Engineer: A glutamate set among aromatic side chains marks this site on our target, a bacterial transcription activator effector binding domain-containing protein.

The target sequence is METMLEAIKVVFVESANGPEGAGEAFKKLESRLSSLKGRKFYGTFQYPNGPYRACLALEADDDPDLLGLETWMIPGGKYAREKIENWSERLWEIPQVFSVLSQTYQGRVDPDRPRIEFYKSQKELFLLLPIQ

The starting minibinder is MKLTKEEFLEALENFESGVHYFEIAKQIMRALPDDGEDEEEEEAKIEKAYEKLLERLEYIIENYQ

Computed backbone of the complex, before any changes:
Amino acid sequence: METMLEAIKVVFVESANGPEGAGEAFKKLESRLSSLKGRKFYGTFQYPNGPYRACLALEADDDPDLLGLETWMIPGGKYAREKIENWSERLWEIPQVFSVLSQTYQGRVDPDRPRIEFYKSQKELFLLLPIQ
Amino acid sequence: MKLTKEEFLEALENFESGVHYFEIAKQIMRALPDDGEDEEEEEAKIEKAYEKLLERLEYIIENYQ
């Protein structure tokens, strides 16, 4: 399903090793939180060989300087979006969803924007492929 | 039943990606908004999903020529 995404202000930790370092990047990101809350996390990946960023959506009371993290705007624009419900039970399906999306939208994939993983809740994950 | 070289390489890439998502889930699950399930149940589901990834790896190895 095609959707228009507004740019998202985040703090992030970057993995120069792409997805291989994603878990460690999220671990570092989470370590900067003063308390556990229901938070919205994003993963972005400049496919196929670019960096991965573990991102936390900034809320009104967040102070990036106190968190000690760089800020970024996840690029807005048109994305092909798919939802995975109960995603923790279906981890192996996630790469298959991106593969199907990139085949479905072959020729329209925007190479200048990252793939996005939106970890909305313990149950809902959204996968977004940048398209033109 | 045997995988071609192209199918084998794609299957390995998908397995590797699954491992990355498992590592992400382990780090962030408890910080995400709760949709009404016990956190212990979510951790067990993540570990069970990892066992499925390992079974998939065994299939890939057994079916490559």

Analyst: The structures here are generated by a model, and every effect on binding is predicted from them, not measured. The binder's first helix lies across target F26, F41, W87 and Y119, near that glutamate, E117. Its loop follows target S121 to K123, and its second helix meets target S88 to W92.

Engineer: What happens with Q to Y at position 27 in the first helix, together with R to Q at position 56 in the second?

Analyst: The pair is predicted to strengthen binding greatly. Binder Y27 rests against target G23 and K27, as the glutamine does. Binder Q56 touches and hydrogen-bonds to target W92, whereas the arginine has no steady partner. Salt bridges also appear from binder R30 to target E30 and from binder E42 to target K37. Neither mutation can take the credit alone, and both carry forward in the best design so far.

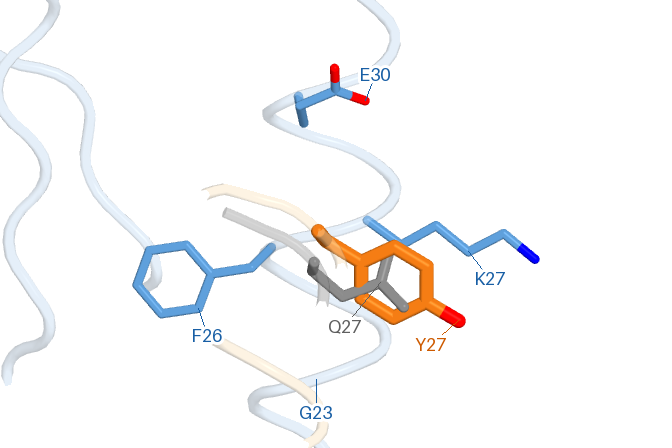
Q to Y at position 27 is shown near target G23, F26, K27 and E30, with the old side chain gray, the new one orange and target residues blue. In every panel, a dashed line is a polar contact in that particular model; only those that persist from model to model count as bonds in the text.

Engineer: And Y to Q at position 21, in the first helix?

Analyst: Predicted binding hardly changes, so the tyrosine stays. Glutamine keeps the contacts with target L91 and I94 and the hydrogen bond to target E117, adding one to target Y119. The ring seems dispensable when those interactions survive.

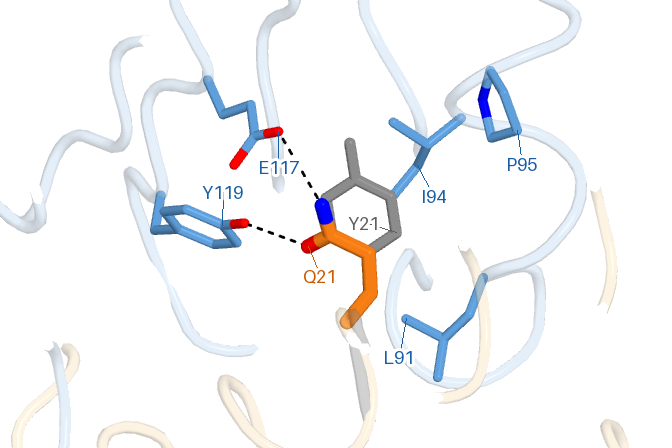
Y to Q at position 21 is shown with target L91, I94, E117 and Y119.

Engineer: How about I to Y at position 28 in that helix, with P to S at position 33 in the loop?

Analyst: The predicted effect is strongly negative. Binder I28 nestles among target F26, F41 and Y119. Tyrosine reaches target W87 and hydrogen-bonds to the backbone of Y119, but loses F26. Serine gives up the proline's contacts with target G38 and S121 and its backbone hydrogen bond with Q122. The binder also shifts on the target. Extra bulk or a looser loop could be responsible.

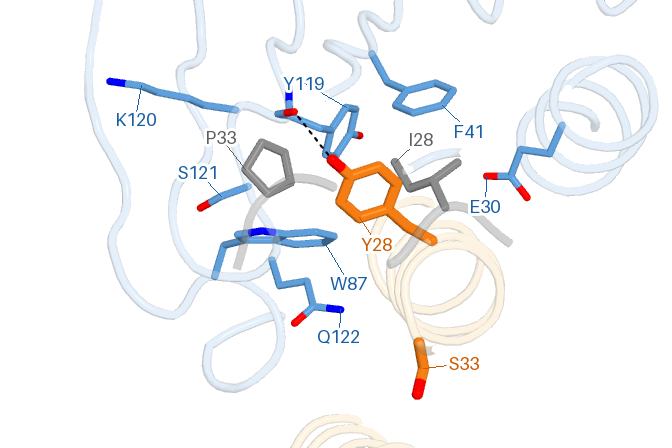
I to Y at position 28 and P to S at position 33 appear with target F41, W87, Y119, S121 and Q122.

Engineer: What does I to G at position 24 do?

Analyst: It is predicted to weaken binding severely. In the first helix, binder I24 fits against target A22, F26 and Y119. The glycine variant cannot be placed reliably, so its contacts are unknown. Glycine probably removes needed hydrophobic surface and may also destabilize the helix.

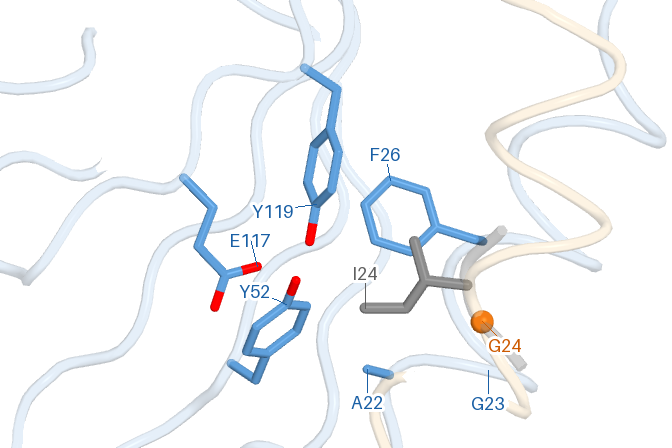
I to G at position 24 is shown with target A22, F26 and Y119.

Engineer: And I to F at position 28, by itself?

Analyst: Predicted binding is much weaker. The isoleucine's fit against target F26, F41 and Y119 gives way to an uncertain binding arrangement. Both variants with a ring here fare badly, suggesting that the space suits a smaller aliphatic side chain.

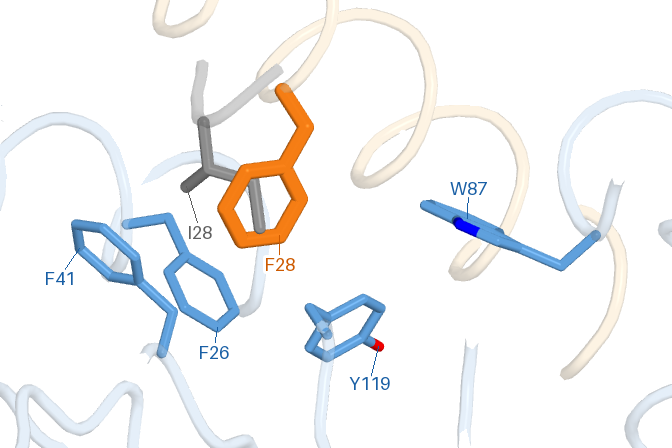
I to F at position 28 appears among target F26, F41, W87 and Y119.

Engineer: In the second helix, what about A to N at position 49?

Analyst: This mutation is predicted to weaken binding. Alanine touches target S88, and asparagine adds a hydrogen bond to it. However, binder L32 loses its backbone hydrogen bond to target Q122, binder E42 its salt bridge to target K37, and binder K48 its packing against target E89. The local gain may come at the expense of the wider fit.

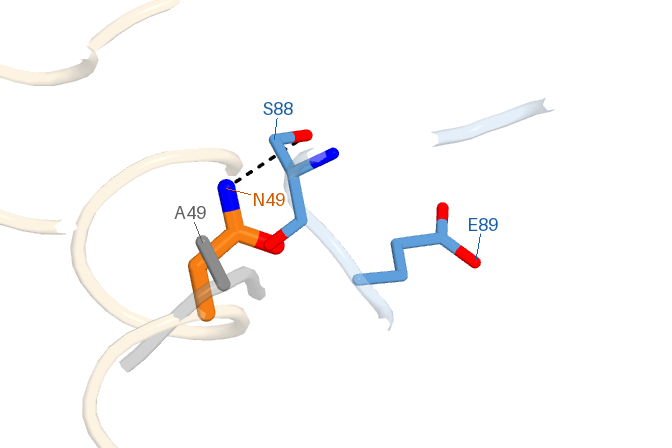
A to N at position 49 is shown beside target S88 and E89.

Engineer: Suppose we combine D to S at position 34 in the loop with L to P at position 53 in the second helix?

Analyst: That has a large negative effect on predicted binding. Either residue at position 34 only grazes target Q122, while proline loses the leucine's faint contact with target W92. The salt bridges to target E30 and K37 also disappear. Proline lacks the backbone NH that a helix uses for hydrogen bonding, making it the likelier culprit, though this variant doesn't isolate it.

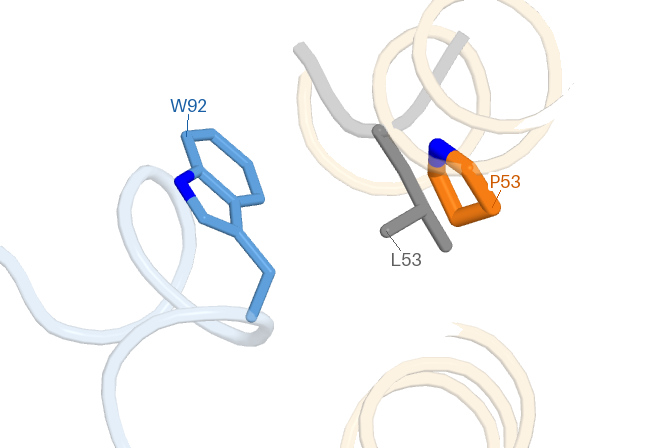
L to P at position 53 is shown near target W92.

Engineer: What about A to K at position 49?

Analyst: Lysine is predicted to weaken binding sharply. It still touches target S88, but binder E42 loses its salt bridge to target K37, binder K45 its hydrogen bond to target Q122, and binder K48 its packing against target E89. Together with the asparagine result, this suggests that position 49 needs to stay small.

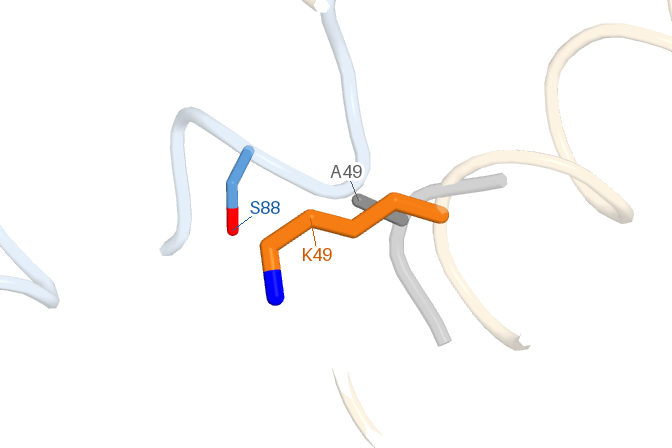
A to K at position 49 appears beside target S88.

Engineer: And next door, K to R at position 48?

Analyst: The predicted effect is positive, and R48 joins Y27 and Q56 in the best design so far. Both lysine and arginine lie against target E89 and form a salt bridge with it, while binder R30 loses its bridge to target E30. The contacts don't explain the gain, although arginine's broad charged group may pair better with the carboxylate.

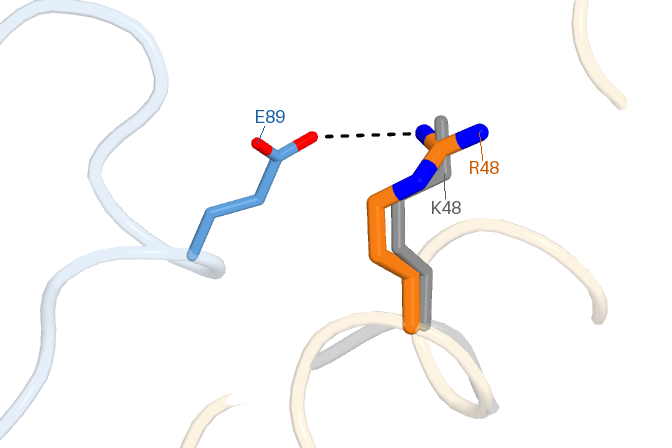
K to R at position 48 is shown with target E89.

Engineer: Back in the first helix, how does Y to S at position 27 fare?

Analyst: Predicted binding is about level, so the tyrosine remains. Its packing against target G23 and K27 dwindles to glancing contacts with those residues and target F26 and E30. A large side chain appears unnecessary here.

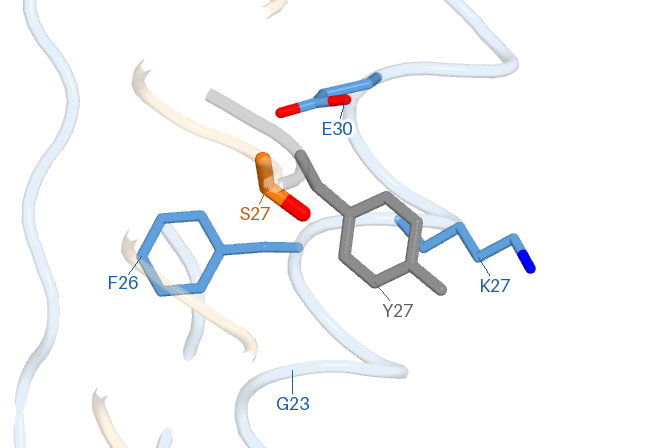
Y to S at position 27 appears with target G23, F26, K27 and E30.

Engineer: And Y to I at position 27?

Analyst: The predicted effect is neutral, and the mutation isn't kept. Isoleucine retains target K27 and trades G23 for F26. Binder E23 gains a salt bridge to target K27, while binder A31 loses a backbone hydrogen bond with target R39. Such changes may offset one another.

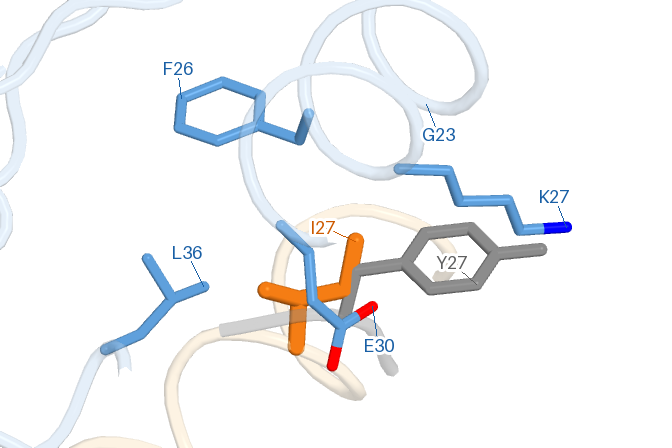
Y to I at position 27 is shown near target G23, F26, K27 and E30.

Engineer: What comes of R to K at position 30, near that helix's end?

Analyst: Binding is predicted to stay much the same, so arginine stays. It only brushes target L36 and Q122, whereas lysine forms a salt bridge with target E30. That pairing may barely repay the cost of taking the charges away from water.

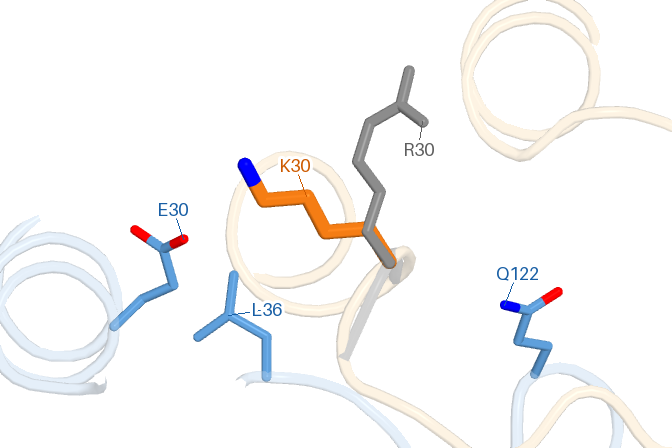
R to K at position 30 appears with target E30, L36 and Q122.

Engineer: How about K to D at position 45 with L to I at position 53, both in the second helix?

Analyst: Together they are predicted to weaken binding greatly. Binder K45 hydrogen-bonds to target Q122. Aspartate instead forms a salt bridge with target K123, but sits close to the negative target E89. Binder L53 rests on target L91 in the best design so far, and isoleucine scarcely reaches it. Repulsion and poorer packing are both plausible causes, and they can't be separated here.

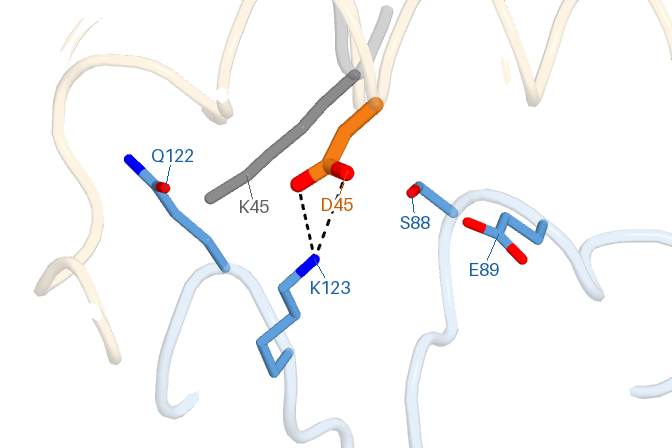
K to D at position 45 is shown with target S88, E89, Q122 and K123.

Engineer: And E to A at position 42, earlier in that helix?

Analyst: There is little predicted change, and glutamate is retained. Alanine loses the hydrogen bond and most of the contact with target Q122. Binder D38 gains a salt bridge with target K123, and binder K45 settles against target Q122, which may compensate.

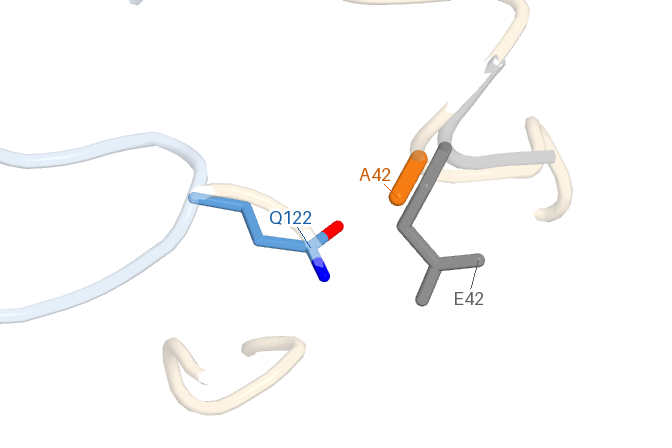
E to A at position 42 appears beside target Q122.

Engineer: What does Y to E at position 27 do?

Analyst: Its predicted effect is strongly negative. Glutamate keeps contact with target K27, loses G23 and brings its charge near target E30. Since serine and isoleucine are tolerated, repulsion is a better explanation than loss of the ring.

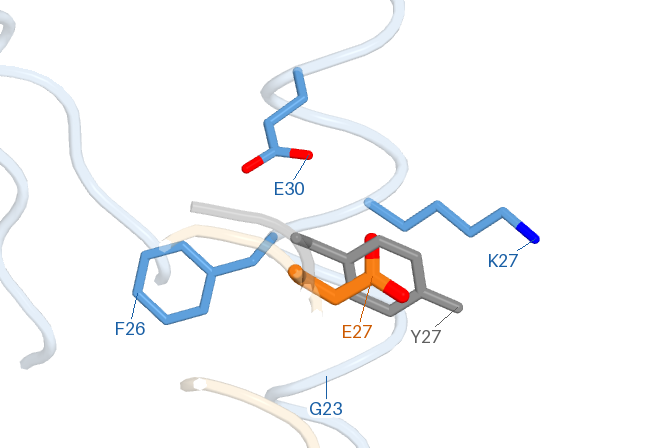
Y to E at position 27 is shown with target G23, F26, K27 and E30.

Engineer: And H to M at position 20, in the first helix?

Analyst: Predicted binding is essentially unchanged, so histidine stays. Contact moves from target E20 to A22, and binder E16 no longer sits near the like charge of target E20, with no evident net benefit.

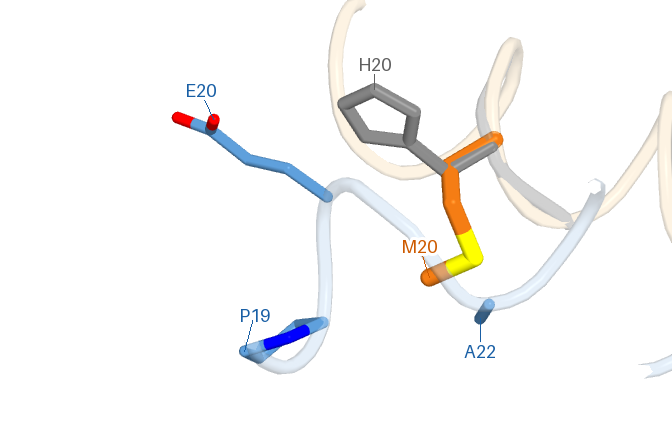
H to M at position 20 appears near target P19, E20 and A22.

Engineer: Which design comes out best overall?

Analyst: The one with Q to Y at position 27, K to R at position 48 and R to Q at position 56. It is predicted to bind far more strongly than the start, and its interface is modelled with confidence.

Its sequence is MKLTKEEFLEALENFESGVHYFEIAKYIMRALPDDGEDEEEEEAKIERAYEKLLEQLEYIIENYQ

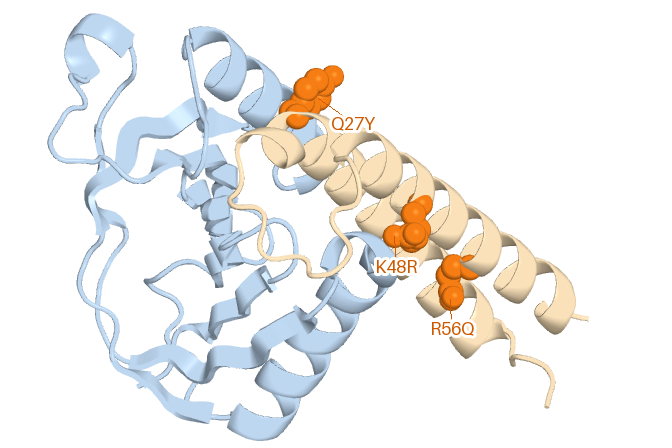
The final complex shows the target in pale blue and the binder in pale orange, with side chains that differ from the start as orange spheres.

Engineer: So what does this target want from a binder?

Analyst: The predictions favor aliphatic side chains at binder positions 24 and 28, with isoleucines against target F26 and Y119. Position 21 accepts tyrosine or glutamine, both hydrogen-bonding to target E117. In the loop, binder L32 and P33 meet target Q122 through backbone hydrogen bonds, though neither is varied alone. On the second helix, the predictions favor arginine at 48 facing target E89 and a small residue at 49 beside target S88. Glutamine at 56 against target W92 belongs to the favored design, but its own contribution is unresolved.

Binder positions 20, 27, 30 and 42 allow some variety. The predictions argue against glycine at 24, rings at 28, negative charge at 27 and larger residues at 49. With less certainty, because the mutations come in pairs, they also disfavor aspartate at 45 and proline or isoleucine at 53.